Reading changes in a minibinder against YjhB

The target is YjhB, an ADP-ribose pyrophosphatase of the NUDIX family.

Target sequence: MGPAPQHHFGVYARIRDADRILLIHKTRGPYTGLLDLPGGSPEPGESWSDTLERELQEELGLHLATVGHFKPFALHVRTTSTGAPINFHHRGVFLDLPRPPTAPSTLVSPDTAGWQWFDTSTDDKTHLSPVVQAVLAL

Starting binder: LPFTATVKDAKITDKEYIVKYSDGTTETLTPSGGVYTLDVDVDDDGVDIDDVLDLLDFLIEDVEDADDDEDANVLVAAYFDDDGDLVVSIILN

In silico complex, binder last:
């Protein structure tokens, strides 16, 4: 018998500055130790824009207007970042956003240990989350 | 390389999906070399993104049915291009 299915939905931002995207360092969950898009799950009553604005403030200390068209992704992840088996069905949407006018905060949340700019043309891609992998393939 | 794995399985390349959009139109999809490209005419109301998410789940199931690697991840993302076509990227790794 394989692992029981787990389902997750999240709303994410792909924040760009030229060839760079802003990623967070994951500290827990199936993507622990990987670089992931900032974002998270809606709370009751939130629109996707509400969710994203809240998560960007919490994770990065950013206050960004979330304007544009959300794009979908769906993932079936069978192995966690540490090599353990999982049965993880991760659906989500992401929004492209421009470079923020202020630098992200150095705050740390339970789900992240910080942030970095990631250069999609030159940086090592072996530690990207499945979310980032899917989104960058577009 | 934006596509890190190519699904090259006759079952995938020969399979067809019937996509039903919220405006009542349908389309038949045929995967090509692990990259799915939809030719979707989207009117002003467009396609409900929940319908696209359901399509992506169907694509995952189809890839998994055709692939014997029980441990492989299937990662799918999509967007509508400037012509209104649904462009889908599929990674199997």
């Amino acid at each position: 018998m394989g692992p029981a299915p787990q389902h997750h939905f999240g709303v994410y931002a792909r924040i760009r500055d030229a060839d760079r995207i802003l990623l967070i360092h994951k500290t827990r969950g199936p993507y622990t130790g990987l670089l992931d898009l900032p974002g998270g799950s809606p709370e009751p009553g939130e629109s996707w824009s509400d969710t994203l604005e809240r998560e960007l403030q919490e994770e990065l200390g950013l206050h960004l207007a979330t304007v544009g068209h959300f794009k979908p992704f769906a993932l079936h992840v069978r192995t966690t970042s540490t090599g353990a088996p999982i049965n993880f069905h991760h659906r989500g949407v992401f929004l492209d956003l421009p470079r923020p006018p202020t630098a992200p905060s150095t705050l740390v949340s339970p789900d992240t240990a910080g942030w970095q700019w990631f250069d999609t043309s030159t940086d090592d891609k072996t530690h990207l989350s499945p979310v980032v992998q899917a989104v960058l393939a577009l | 390389l934006p596509f890190t794995a190519t699904v090259k399985d006759a079952k995938i390349t020969d399979k067809e999906y019937i996509v039903k959009y919220s405006d009542g139109t349908t389309e038949t999809l045929t995967p090509s070399g692990g990259v799915y490209t939809l030719d979707v005419d989207v009117d002003d109301d467009g396609v409900d993104i929940d319908d696209v998410l359901d399509l992506l789940d169907f694509l995952i199931e189809d890839v998994e049915d055709a692939d014997d690697d029980e441990d492989a991840n299937v990662l799918v993302a999509a967007y509508f291009d400037d012509d209104g076509d649904l462009v889908v990227s599929i990674i199997l790794n």

Nothing here was measured in a lab: the structures are computed, and each effect is judged by a predicted score for the interface.

What happens when the starting binder, our first reference, receives P2F/L56V/A72E/A77Q? The variant scores far below it, with no reliable binding pose. In the reference, helix residue L56 rests on target P72, F73 and A74, and strand residue A77 fits against target F73, A134 and L138. A polar glutamine may suit that greasy spot poorly, but its effect cannot be separated from the other changes.

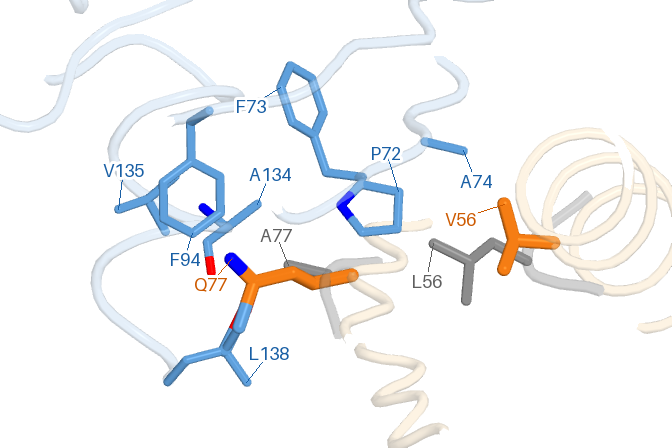
A77Q and L56V are shown near target P72, F73, A74, A134 and L138, with old side chains gray, new ones orange and target residues blue. Only one of the repeated predictions is pictured each time, with dashes for its possible hydrogen bonds; some don't hold up in repeat predictions, and the text doesn't count them.

How does K20Q/T25S/D71N/Y79K fare? It is favored by the calculation and becomes the reference. Binder positions 20 and 25 make no lasting target contact, and loop position 71 only grazes target R78 and T79. K79 lies against target K71 and L138 as the tyrosine did, so an aromatic ring seems unnecessary there. These similar contacts leave the gain unexplained.

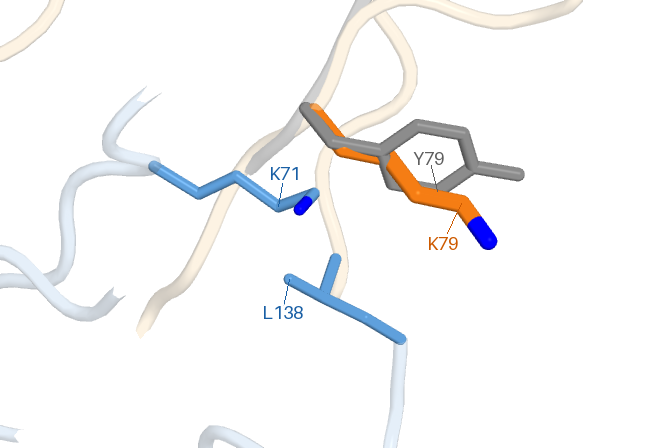
Y79K is shown with target K71 and L138.

What does A10G/L55F do, in a loop and in the helix? It is predicted to strengthen binding, and both changes are carried forward. Neither position holds a steady contact with the target, before or after. Elsewhere, binder N71 and N73 gain hydrogen bonds to target T79, and S89 reaches target L138, while V35 leaves target A137 and I49 leaves target F70 and K71. The benefit may come indirectly, from how the binder settles.

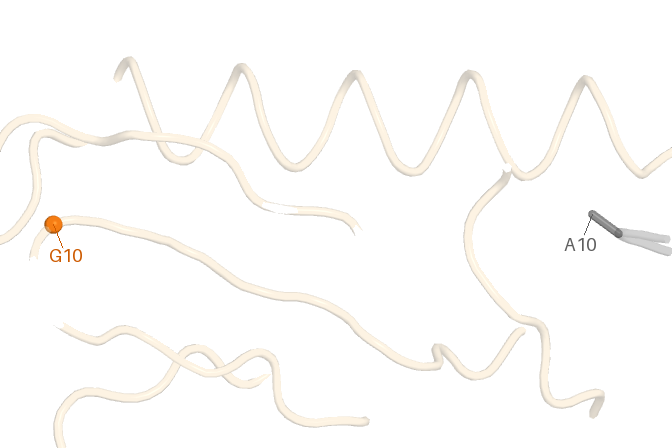
A10G is shown with the old binder overlaid on the new pose and no target residue close enough to draw.

Is L56M/A72E more or less likely to bind? Less likely, by the model, so the reference stays. Methionine covers target P72, F73 and A74 just as leucine did. In the binder's loop, E72 only brushes target R78 and forms no salt bridge, despite their opposite charges. The hydrogen bonds from binder N71 and N73 to target T79 disappear, suggesting a disturbed loop, though either change could be responsible.

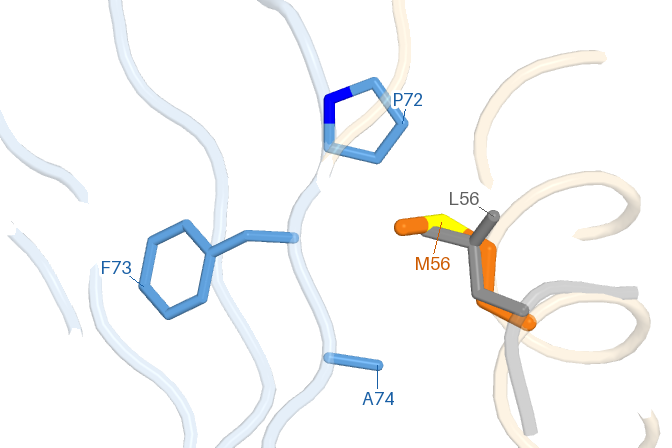
L56M is shown with target P72, F73 and A74.

Where does D50G/A77L land? Far below the reference. Binder D50 had only a glancing contact with target R91, but glycine tends to destabilize a helix. L77 keeps the alanine's contacts with target A134 and L138 and adds F73, yet the same hydrogen bonds to target T79 are lost. A bulkier residue may wedge the binder's strand out of position, so extra hydrophobic contact need not help.

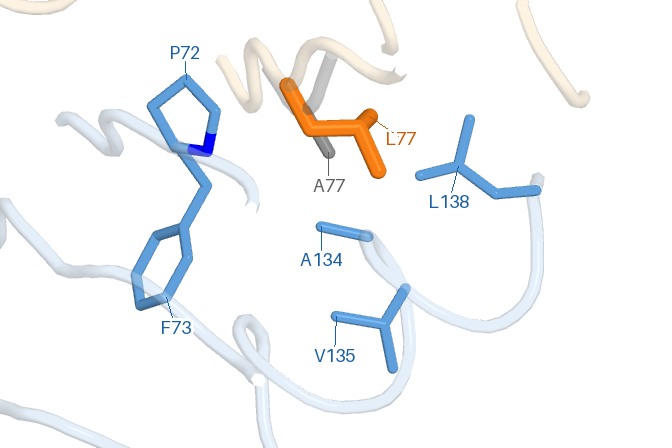
A77L is shown with target P72, F73, A134, V135 and L138.

What follows from V74H/A78V, both on one binder strand? The pair is strongly disfavored by the calculation. In the reference, this strand pairs with a target strand through backbone hydrogen bonds: binder V74 with target H76, V76 with target A74, and A78 with target P72. Now H74 scarcely reaches the target, V76 loses its pairing, and V78 bonds to target A74 instead. The strand appears to have slipped out of register.

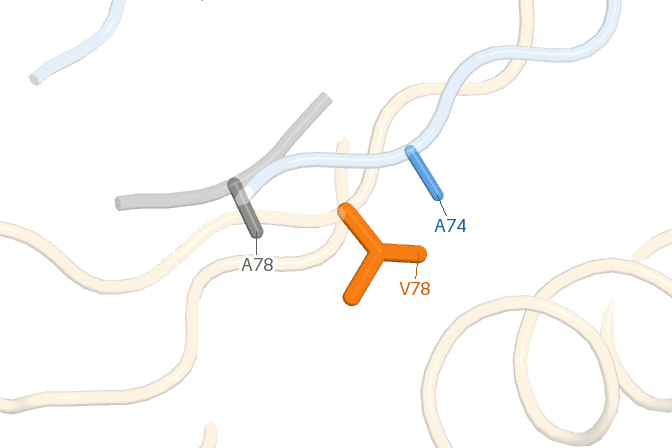
A78V is shown with target A74, the old binder overlaid on the new pose.

How does the helix respond to L53Y/E64H? The changes are predicted to weaken binding greatly. Tyrosine keeps the leucine's packing on target P72 and R91 and also reaches F9 and the backbone of G92, but neighboring binder D54 loses its salt bridge to R91. H64 still hydrogen-bonds to target H76 but gives up the glutamate's salt bridge to target R78. Crowding at one site or lost charge pairing at either could account for the drop.

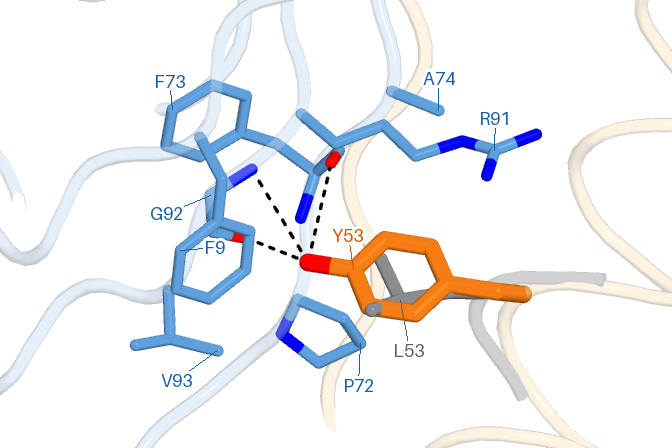
L53Y is shown among target F9, P72, R91, G92 and V93.

What is the effect of D54Y/V74E? The variant is far inferior by the score, and the model cannot place it on the target with confidence. Tyrosine removes the negative charge that paired binder position 54 with target R91. Glutamate, a poorer strand former than valine, goes where the binder's backbone paired with target H76. Either loss is a plausible cause.

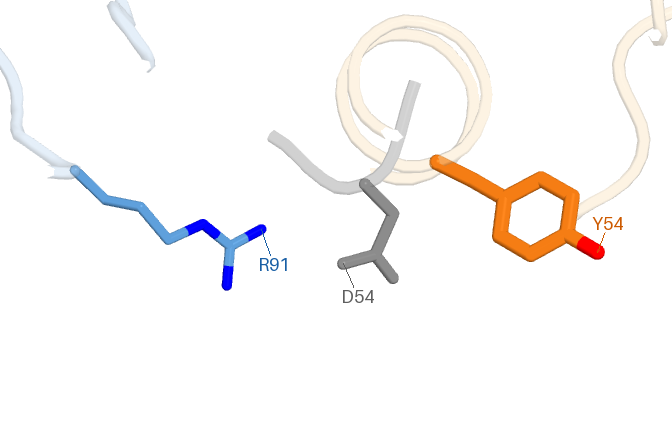
D54Y is shown with target R91, the variant overlaid on the earlier design's pose.

What about V87E/I91V, on the binder's last strand? It scores below the reference. Position 87 stays at the fringe of target L138. I91 packed on target A137, whereas the shorter valine merely skims Q133. Binder S89 also loses A137, and A77 shifts from target L138 toward F73 and V135. The isoleucine's reach may help seat this strand against the target's helix, although the new charge at 87 could also matter.

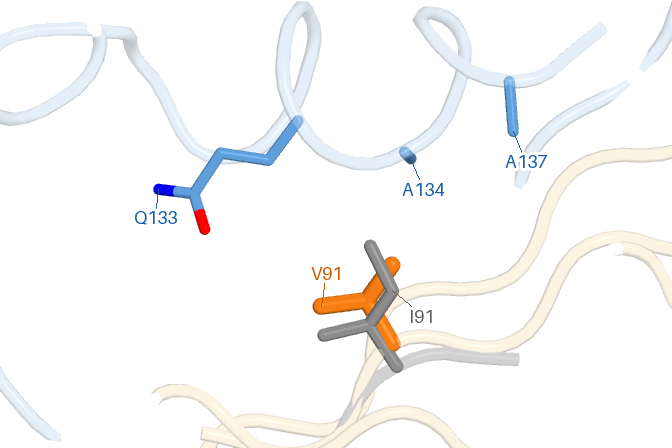
I91V is shown with target Q133, A134 and A137.

How does D14I/D85N compare? It is superior by the score and becomes the reference. Both positions lie on binder strands, without steady target contact in either design, so the contacts offer no explanation. Removing negative charge from a very acidic binder might help, as might isoleucine's preference for strands.

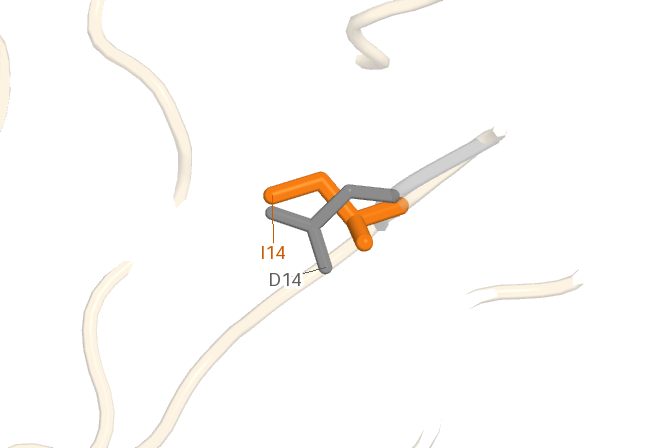
D14I is shown with no target residue near enough to draw.

Does L56A/E70V move the prediction? It scores about level with the reference, which is kept. Alanine gives up the leucine's packing on target P72, F73 and A74, retaining only a light touch on A74. A large side chain at 56 therefore seems dispensable here. Binder position 70 hydrogen-bonds to target R78 through its backbone, which valine does just as glutamate did.

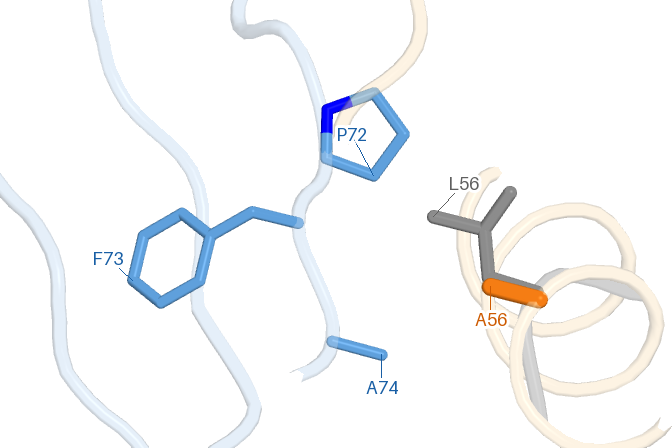
L56A is shown with target P72, F73 and A74.

What comes of P2R/V74T? The variant is much less likely to bind, by the model. Binder P2 hardly met target A137, while arginine hydrogen-bonds to the backbone of A137 and L138 and packs on L138. T74 keeps the backbone pairing with target H76. The contacts do not explain the fall, though losing a rigid proline or making position 74 polar might unsettle the binder itself.

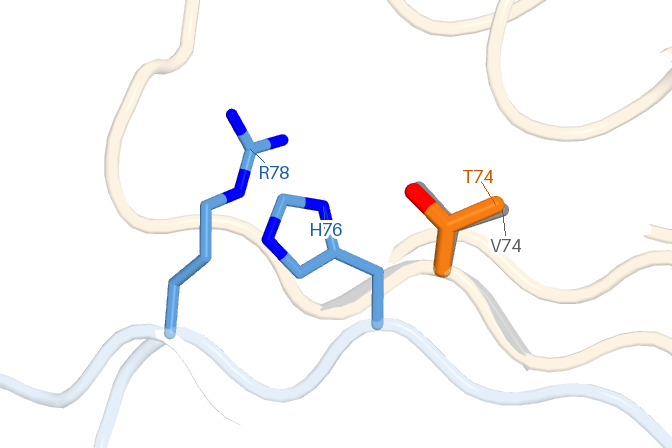
V74T is shown with target H76 and R78.

What happens with E70F/V76L? The calculation is roughly indifferent, and the reference stands. L76 preserves the backbone pairing with target A74. F70 trades a backbone hydrogen bond to target R78 for packing against it, while binder D69 and N71 lose their backbone bonds to target R78 and T79. The new packing may compensate, or these loop bonds may not be essential.

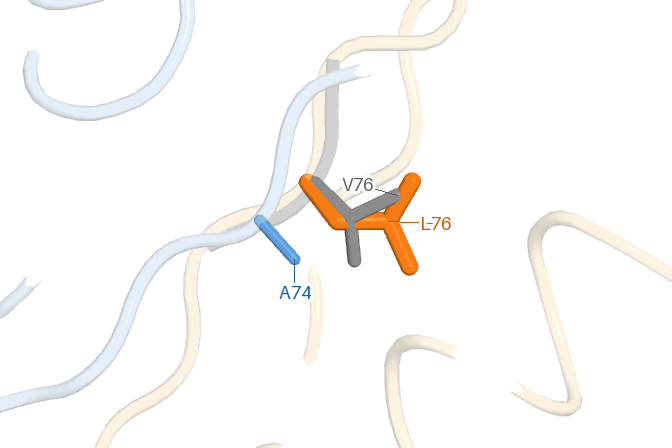
V76L is shown with target A74.

How does L56K/E70P/N73T/A78F turn out? It is heavily disfavored by the calculation and yields no trustworthy pose. Lysine brings charge to the nonpolar patch around target P72 and F73, and proline restricts the loop that bonded to target R78. Threonine removes the asparagine that packed on target V77 and bonded to the backbone of R78 and T79. Phenylalanine adds bulk where the strand paired with target P72. No single change can be blamed.

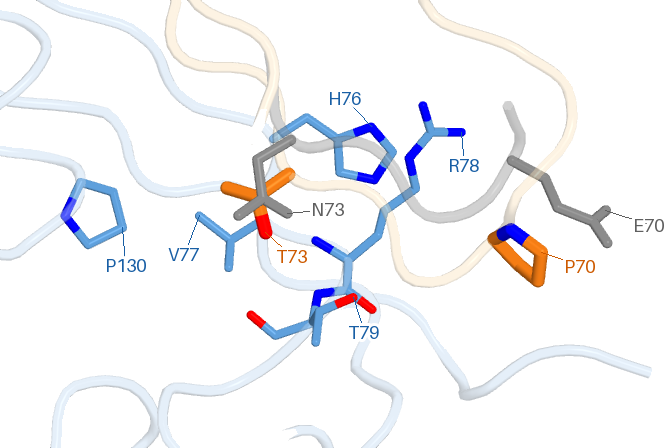
N73T and E70P are shown with target H76, V77, R78 and T79, the variant overlaid on the earlier design's pose.

What does I60V/E64K/E70I/N71T do? It leaves predicted binding about the same and is not carried forward. V60 keeps target A74 but loses target L75, and I70 and T71 retain their backbone bonds to target R78 and T79. K64 still hydrogen-bonds to target H76, though a like charge now sits beside R78 in place of the salt bridge. That bridge seems expendable, which casts more suspicion on L53Y in the earlier L53Y/E64H variant.

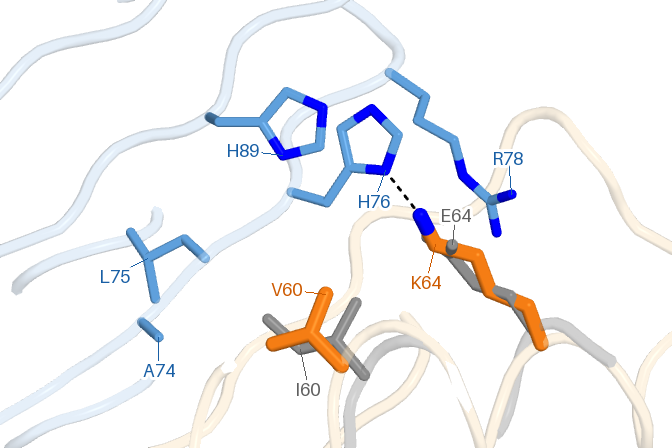
E64K and I60V are shown with target A74, L75, H76, R78 and H89.

Where does D57S/V74I rank? It scores far below the reference. Serine cannot keep the aspartate's salt bridge to target R91, and binder L53 and L56 lose their packing on target R91 and A74 respectively. I74 still pairs with target H76. The helix appears to loosen without its charged anchor, but every variant altering V74 has fared badly, so even this mild substitution may contribute.

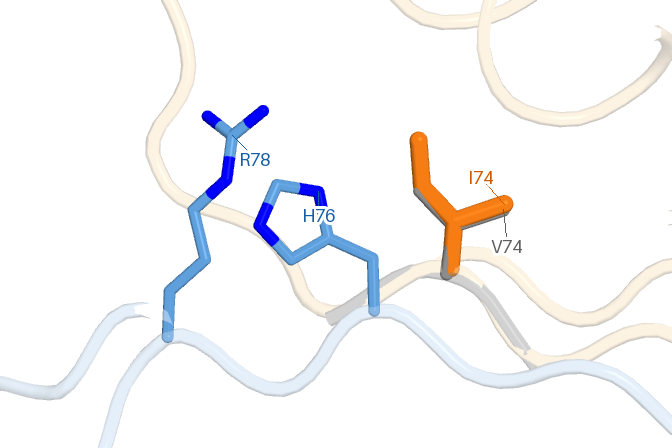
V74I is shown with target H76 and R78.

What results from P2I/A78Q? It is predicted to weaken binding sharply. Binder I2 has no lasting target contact. Q78 keeps the backbone pairing with target P72 and adds packing on it, yet at the strand's other end binder D69 and N71 lose their bonds to target R78 and T79. The longer side chain may tilt the strand, although replacing P2 has also accompanied a large drop every time.

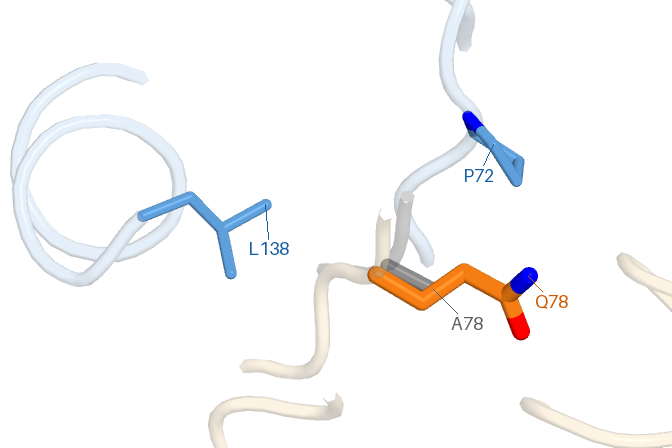
A78Q is shown with target P72 and L138.

The best design overall carries A10G/D14I/K20Q/T25S/L55F/D71N/Y79K/D85N. It is far superior to the start by the score, and its interface is predicted with confidence.

Final binder: LPFTATVKDGKITIKEYIVQYSDGSTETLTPSGGVYTLDVDVDDDGVDIDDVLDFLDFLIEDVEDADDDENANVLVAAKFDDDGNLVVSIILN

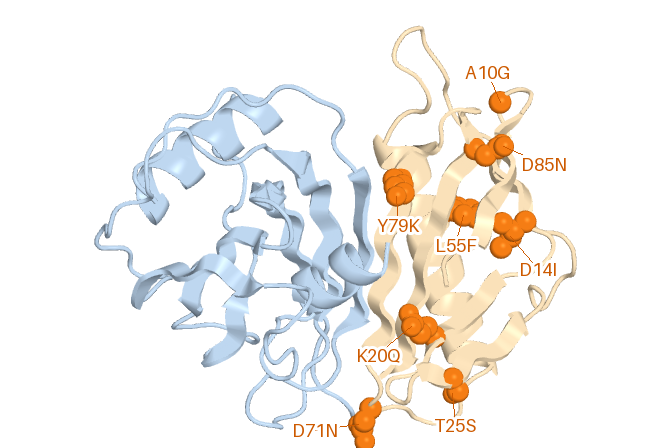
The final complex has the target in pale blue, the binder in pale orange and the side chains that differ from the start as orange spheres.

The predictions favor a binder strand paired in register with target P72, A74 and H76, with valine at 74 and small alanines at 77 and 78. Binder N73 holds the backbone of target R78 and T79, while hydrophobic L75 and I91 lie against the target helix spanning P130 to A137. On the binder's helix, they favor acidic D54 and D57 facing target R91, with leucine at 53 packed on P72 and R91.

There is latitude for alanine at binder position 56, valine at 60, lysine at 64, leucine at 76 and several hydrophobic residues at 70, and the gains came mostly with changes outside the main contacts. The calculations discourage adding bulk at 53, 77 or 78, removing the acids facing R91, shortening I91, placing glutamate at 72, and replacing V74 or P2. Every change was tested alongside others, so each of these preferences remains an inference.